The starting design is a nanobody that lays its three CDR loops across a largely helical face of a bacterial GatB/YqeY domain-containing protein.

Target: MTQTVKDIFYERRRTMSLKERILADIKEAMKRKDQDTVDVLRFTHSEIRRGEIDSRQDYTDDDIIKVLKKGIKSREESMLMYEKGERPDLVEKDRRDIAILQKYLPQQLSIAEIESIVAKIIAEKGLSEPKHMGVIMGIVMKEYGSQVDGKTVQEVARIQLSK

Starting nanobody: QVQLVESGGGLVQAGGSLRLSCAASGRTFLILSNGWFRQAPGKEREFVAAIGYILGNTYYADSVKGRFTISRDNAKNTVYLQMNSLKPEDTAVYYCAASVSVYPPQRPEDAYYWGQGTQVTVSS

A model of the two together, with the target as the first chain:
Amino acid sequence: MTQTVKDIFYERRRTMSLKERILADIKEAMKRKDQDTVDVLRFTHSEIRRGEIDSRQDYTDDDIIKVLKKGIKSREESMLMYEKGERPDLVEKDRRDIAILQKYLPQQLSIAEIESIVAKIIAEKGLSEPKHMGVIMGIVMKEYGSQVDGKTVQEVARIQLSK
Amino acid sequence: QVQLVESGGGLVQAGGSLRLSCAASGRTFLILSNGWFRQAPGKEREFVAAIGYILGNTYYADSVKGRFTISRDNAKNTVYLQMNSLKPEDTAVYYCAASVSVYPPQRPEDAYYWGQGTQVTVSS
């Protein structure tokens, strides 16, 4: 692939929605006969479509990230069960699926970054009392929800609100 | 079961370097991320660095950023902590951690497995 063609391909992928990237990657995986990628991405796309039908709305990238995170978490839990059941083949399958899915997630924020964000919200909006926990959580999850774990944000906020 | 064994600790002069290793054995394919934590006498165990096995994404405590580097060798099931420009405040027992989550462990409660620890002492 020439440099100019590579530049065009890279730019198109960067402007595609996450749903469009997943669909394109299914097609590319079929062409290279990567059945493991086809299977996990088809399943993921089916989960997205089911959620869109149930909600009667097109999923945004943030909605799709939630589907991806749920799919990863489910497989992390099943890996532990398959290990107890002495099924290393199923553990390895889950591990491969997780590796494929994780590539679609945005970079997750560090705890230090979450601490900085929460402190800034508290200072700028005057939300320094424990009763403000719900408001702080609402602000953080609205802006950073795709990049954070909600339980982590809550613990960070709880500590900062207790001084 | 997974066992984590740290090595490479010791006594070093301020400004010096050490490289810690953490070898994992047992059912290591459950491990999806690793971390290093440390505990100085009279203090709580604190986060130092973490790395994801699949993406190689890394996280560092502010106190060590730029001085410490976490890395991994997946073929050897070993994670490393290169510690440069060491300071007396880096003196602690260093613990290797492993998690069954793709999200590298940045809090002690995120770790599923722990090593026994290795002492690092930085003299002034």

Residues are numbered sequentially along each chain, not by an antibody scheme. CDR1 covers the target's M79, E83, V91 and R95, and CDR2 runs from its I98 to S110. CDR3 touches the helical I72, E76 and L80 and reaches across to I111. All structures and outcomes here are computed, not measured. Mutations are always in the nanobody, and each mutant is compared with the current lead, initially this design.

## Positions 54, 59 and 102

What does I54V+Y59K+V102A do? It is predicted to destabilize the complex greatly. In the lead, I54 rests against the target's I98 and A99, Y59 hydrogen-bonds to its Q107 and Q108 backbone, and V102 meets its I72 and Q102. The mutant has no reliable pose, so lost hydrophobic bulk and hydrogen bonds are only suspects.

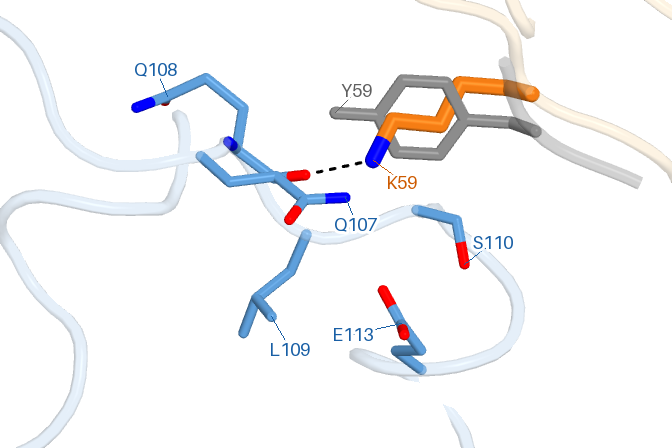
Y59K beside target Q107, Q108 and S110, with the old side chain gray, the new one orange and target residues blue. These views use one predicted model apiece and draw its polar contacts as dashes; a bond that most other predictions lack is treated as absent in the text.

## Positions 27, 59 and 101

How does R27K+Y59R+S101N fare? The prediction is a far less stable complex. Originally R27 forms a salt bridge with the target's E83, Y59 lies against its S110, and S101 grazes its E76. Lysine keeps the charge, but with no dependable pose we cannot tell whether the bridge survives.

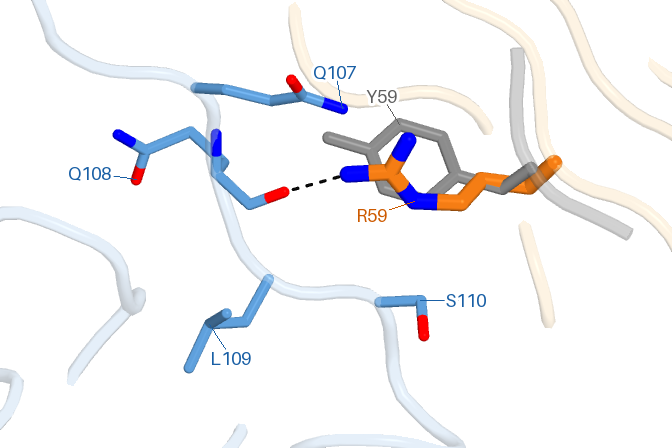
Y59R near target Q107, Q108 and S110.

## Positions 27, 54 and 102

And R27Y+I54R+V102A? This is predicted to destabilize the complex severely. It removes the charge facing the target's E83, puts a charge at its nonpolar I98 and A99, and shortens the side chain at its I72. Any of these could be costly, and no trustworthy pose emerges to separate them.

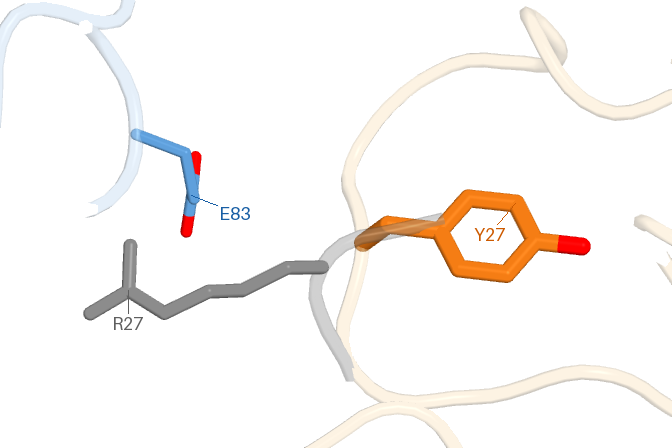
R27Y, overlaid on the lead's pose, with target E83.

## Positions 27, 55 and 106

What happens with R27Y+L55V+Q106A? A large destabilization is predicted. Y27 touches the target's E83 and P88 but cannot form a salt bridge, while V55 still reaches its Q102. A106 gives up glutamine's contact with target S110 and hydrogen bond to the I111 backbone. The lost polar links are plausible causes, though neither is tested alone.

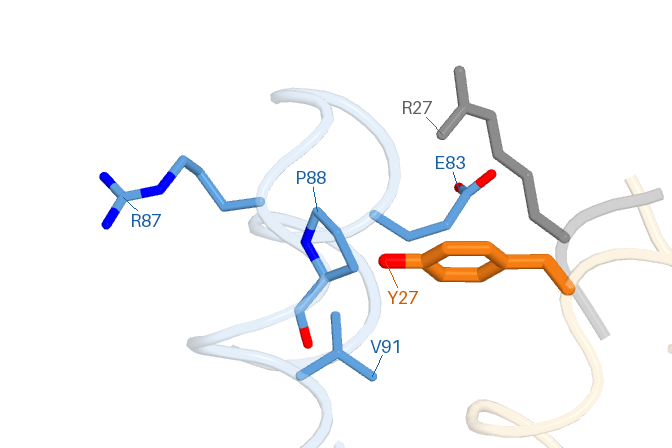
R27Y among target E83, P88 and V91.

## Positions 32, 54 and 102

Where does L32Y+I54S+V102Y leave us? With a complex predicted to be much less stable. Y32 loses leucine's hold on the target's M79 and R95, and S54 no longer reaches its I98. Y102 adds contact with target L105, but the pose shifts and the nanobody's L30 also leaves M79. The new shapes probably fit these helices poorly.

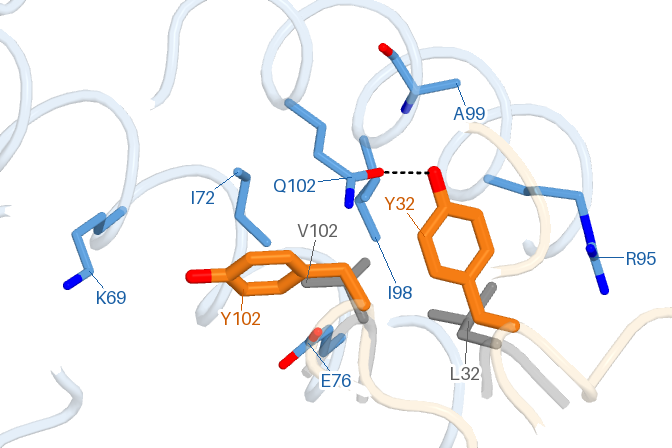
V102Y and L32Y with target I72, E76, R95 and Q102.

## Position 55

Does L55I matter? Predicted stability stays about the same. Isoleucine, similar in size and equally nonpolar, meets the target's Q102 just as leucine does. The starting design remains the current lead.

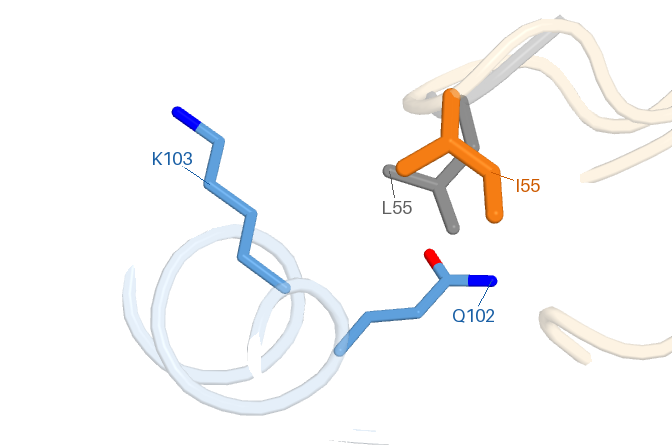
L55I beside target Q102 and K103.

## Position 30

What about L30K? It is predicted to destabilize the complex sharply. Leucine lies against the target's M79 and E83, whereas lysine trades M79 for L80 and forms a salt bridge with E83. Elsewhere, the nanobody's R27 gains a bridge to target E86 and its Y59 loses the bond to Q107. Apparently the new ion pairs cannot pay for putting a charge on a hydrophobic patch.

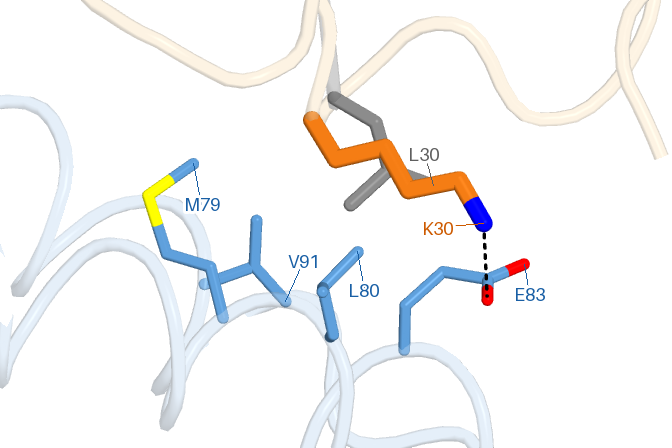
L30K with target M79, L80 and E83.

## Position 29

What follows from F29S? It is predicted to stabilize the complex, and it becomes the current lead. The phenylalanine ring touches the target's E83 and V91; serine gives that up, and its backbone hydrogen-bonds to the target's R95. Removing the ring may let CDR1 settle closer to this arginine.

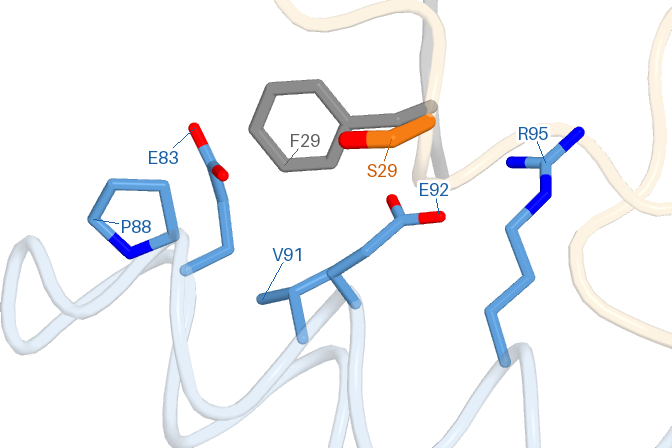
F29S near target E83, V91 and R95.

## Position 55 again

How does the new lead take L55P? The mutation is predicted to destabilize the complex. Leucine here touches the target's Q102 and K103, while proline makes no lasting contact, and the neighboring I54 slips from target I98 toward Q102. Proline's short, rigid ring probably both loses reach and reshapes CDR2.

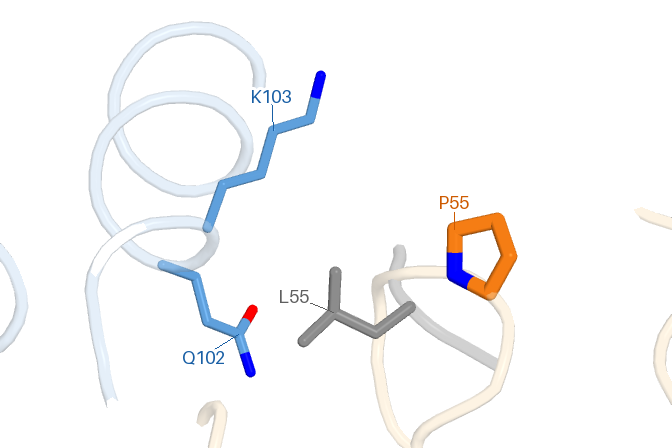
L55P beside target Q102 and K103.

## Positions 31, 102 and 103

What is the effect of I31Q+V102K+Y103H? Predicted stability falls steeply. In the lead, the I31 backbone bonds to the target's R95, V102 sits against its I72, and Y103 lies on its Q108. Lysine would bring a charge to the nonpolar I72, but without a credible pose that explanation is conjecture.

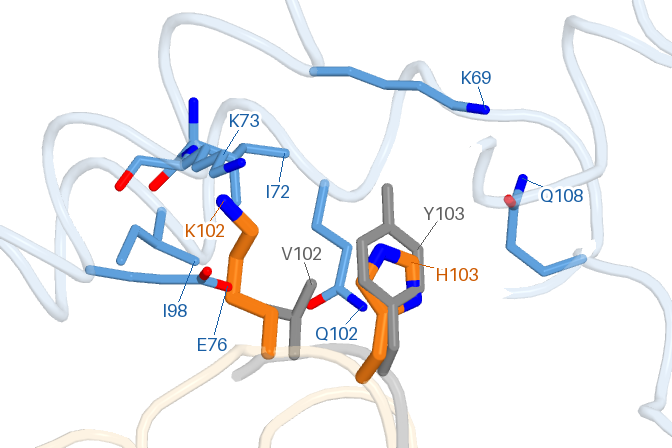
V102K and Y103H, overlaid on the lead's pose, with target I72, E76, Q102 and Q108.

## Positions 55, 102 and 103

And L55I+V102I+Y103N? Together they are predicted to stabilize the complex, and all three pass into the current lead. I55 retains the target's Q102, while N103 only brushes its Q108. I102 keeps valine's contacts with target I72 and Q102 and the backbone bond to E76, perhaps filling the space better. Since L55I alone changed little earlier, the CDR3 pair is the likelier source, though neither mutation can claim the credit.

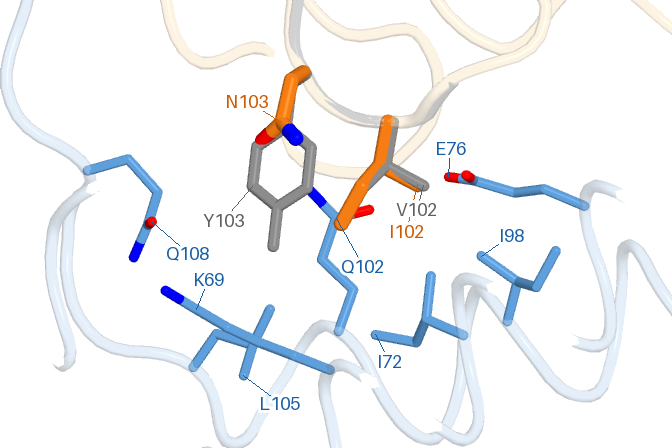
V102I and Y103N with target I72, E76, Q102 and Q108.

## Positions 27, 32 and 53

What comes of R27N+L32Y+Y53I? The complex is predicted to be heavily destabilized. In the lead, R27 touches the target's E83, L32 nestles against its E76 and M79, and Y53 hydrogen-bonds to its R95. Isoleucine lacks tyrosine's hydroxyl, and a ring may crowd position 32, but the mutant's pose is too uncertain to say.

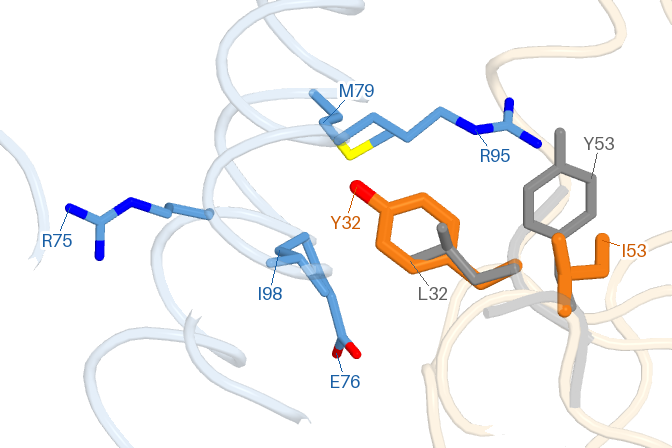
L32Y and Y53I, overlaid on the lead's pose, with target E76, M79 and R95.

## Position 112

Does Y112R shift the balance? It is predicted to leave stability essentially unchanged, and the lead stands. Arginine touches the target's L80 as tyrosine does, presumably through its nonpolar stem, so the ring seems dispensable.

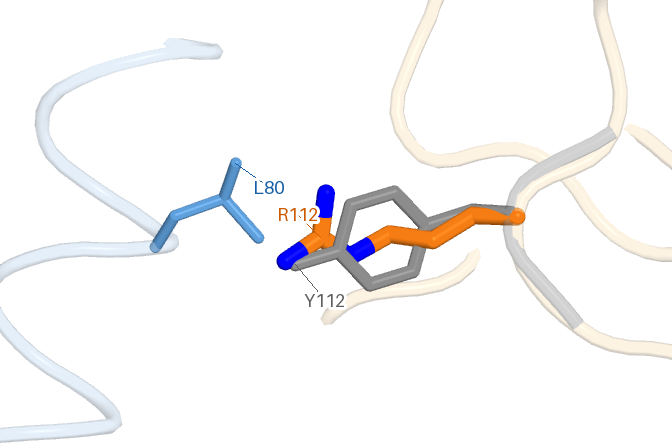
Y112R beside target L80.

## Position 109

What does E109S bring? No appreciable change in stability is predicted, so it is not kept. The CDR3 glutamate sits near the target's like-charged E155, and serine makes no persistent contact. Any repulsion is probably mild, perhaps screened by water.

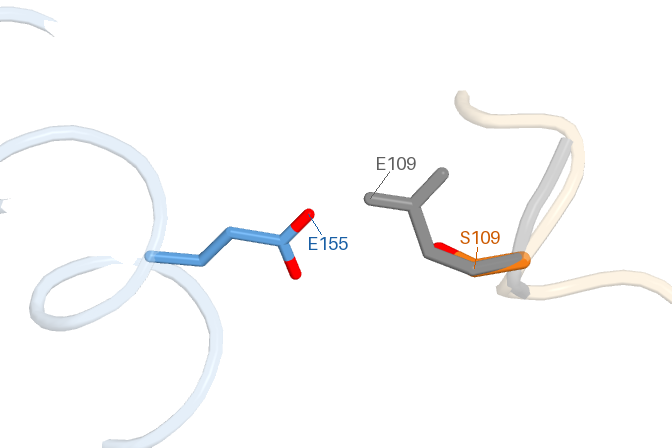
E109S near target E155.

## Positions 29, 30 and 54

How about S29R+L30I+I54L? Predicted stability is about level with the lead, which stays. R29 loses serine's hydrogen bond to the target's E92 but touches its P88 and V91 and keeps the backbone bond to R95. I30 holds target L80 and E83 without M79, and L54 still covers I98 and A99. These swaps appear tolerated, although gains and losses could cancel.

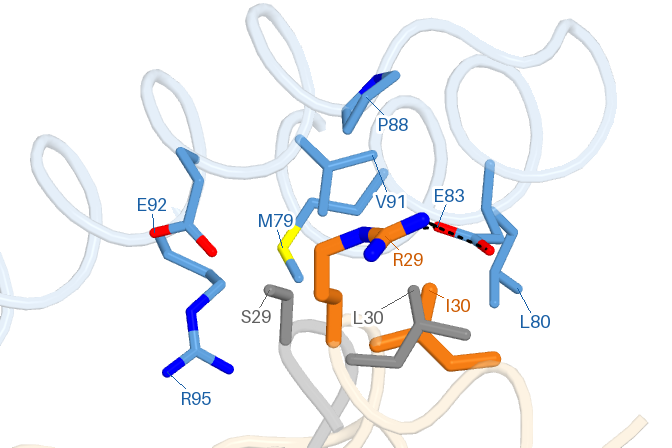
S29R and L30I with target M79, L80, E83, V91, E92 and R95.

## Positions 28, 29 and 57

What do we get from T28Q+S29Q+N57Q? The predicted stability hardly moves, and the lead is retained. Q28 loses threonine's backbone bond to the target's R95. Q29 preserves the bonds to its E92 and R95 while adding contact with P88 and V91, possibly offsetting that loss. In CDR2, Q57 merely skims target Q102 and Q107, as asparagine does.

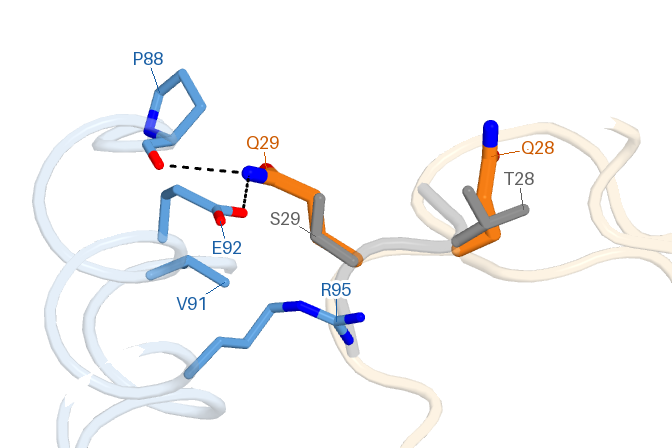
S29Q and T28Q with target P88, V91, E92 and R95.

## The resulting design

The best design overall carries F29S+L55I+V102I+Y103N. It is predicted to form a far more stable complex than the start, with a confidently modelled interface.

Final nanobody: QVQLVESGGGLVQAGGSLRLSCAASGRTSLILSNGWFRQAPGKEREFVAAIGYIIGNTYYADSVKGRFTISRDNAKNTVYLQMNSLKPEDTAVYYCAASVSINPPQRPEDAYYWGQGTQVTVSS

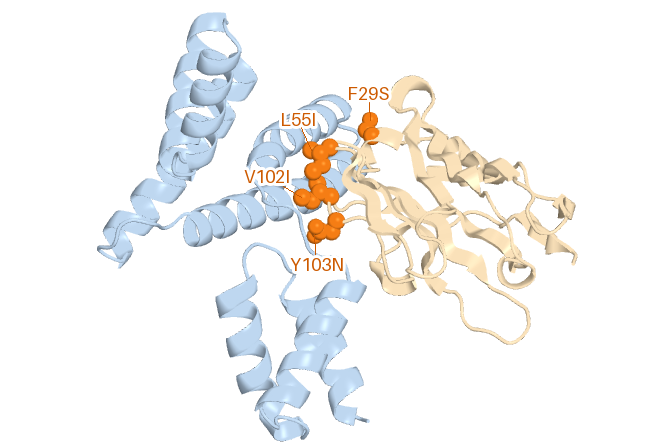
The whole final complex, with the target pale blue, the nanobody pale orange and side chains that differ from the start as orange spheres.

So what does this target want? The predictions favor aliphatic side chains against its helices: nanobody positions 30 and 32 at the target's M79, 54 at its I98 and A99, 55 at its Q102, and 102 at its I72. They also favor CDR1 backbone hydrogen bonds to the target's R95, with a polar residue such as serine at 29 in place of phenylalanine.

The nanobody's R27, Y53, Y59 and Q106 look worth keeping, the last three for hydrogen bonds to target R95 and the Q108 and I111 backbones, although they were only ever changed alongside other residues. Positions 109 and 112 appear forgiving, and 103 does not need a ring.

The predictions argue most directly against lysine at 30 and proline at 55. More tentatively, they disfavor tyrosine at 32, serine or arginine at 54, and alanine, lysine or tyrosine at 102. On this modelled surface, an added salt bridge is no substitute for a well-fitting hydrophobic side chain.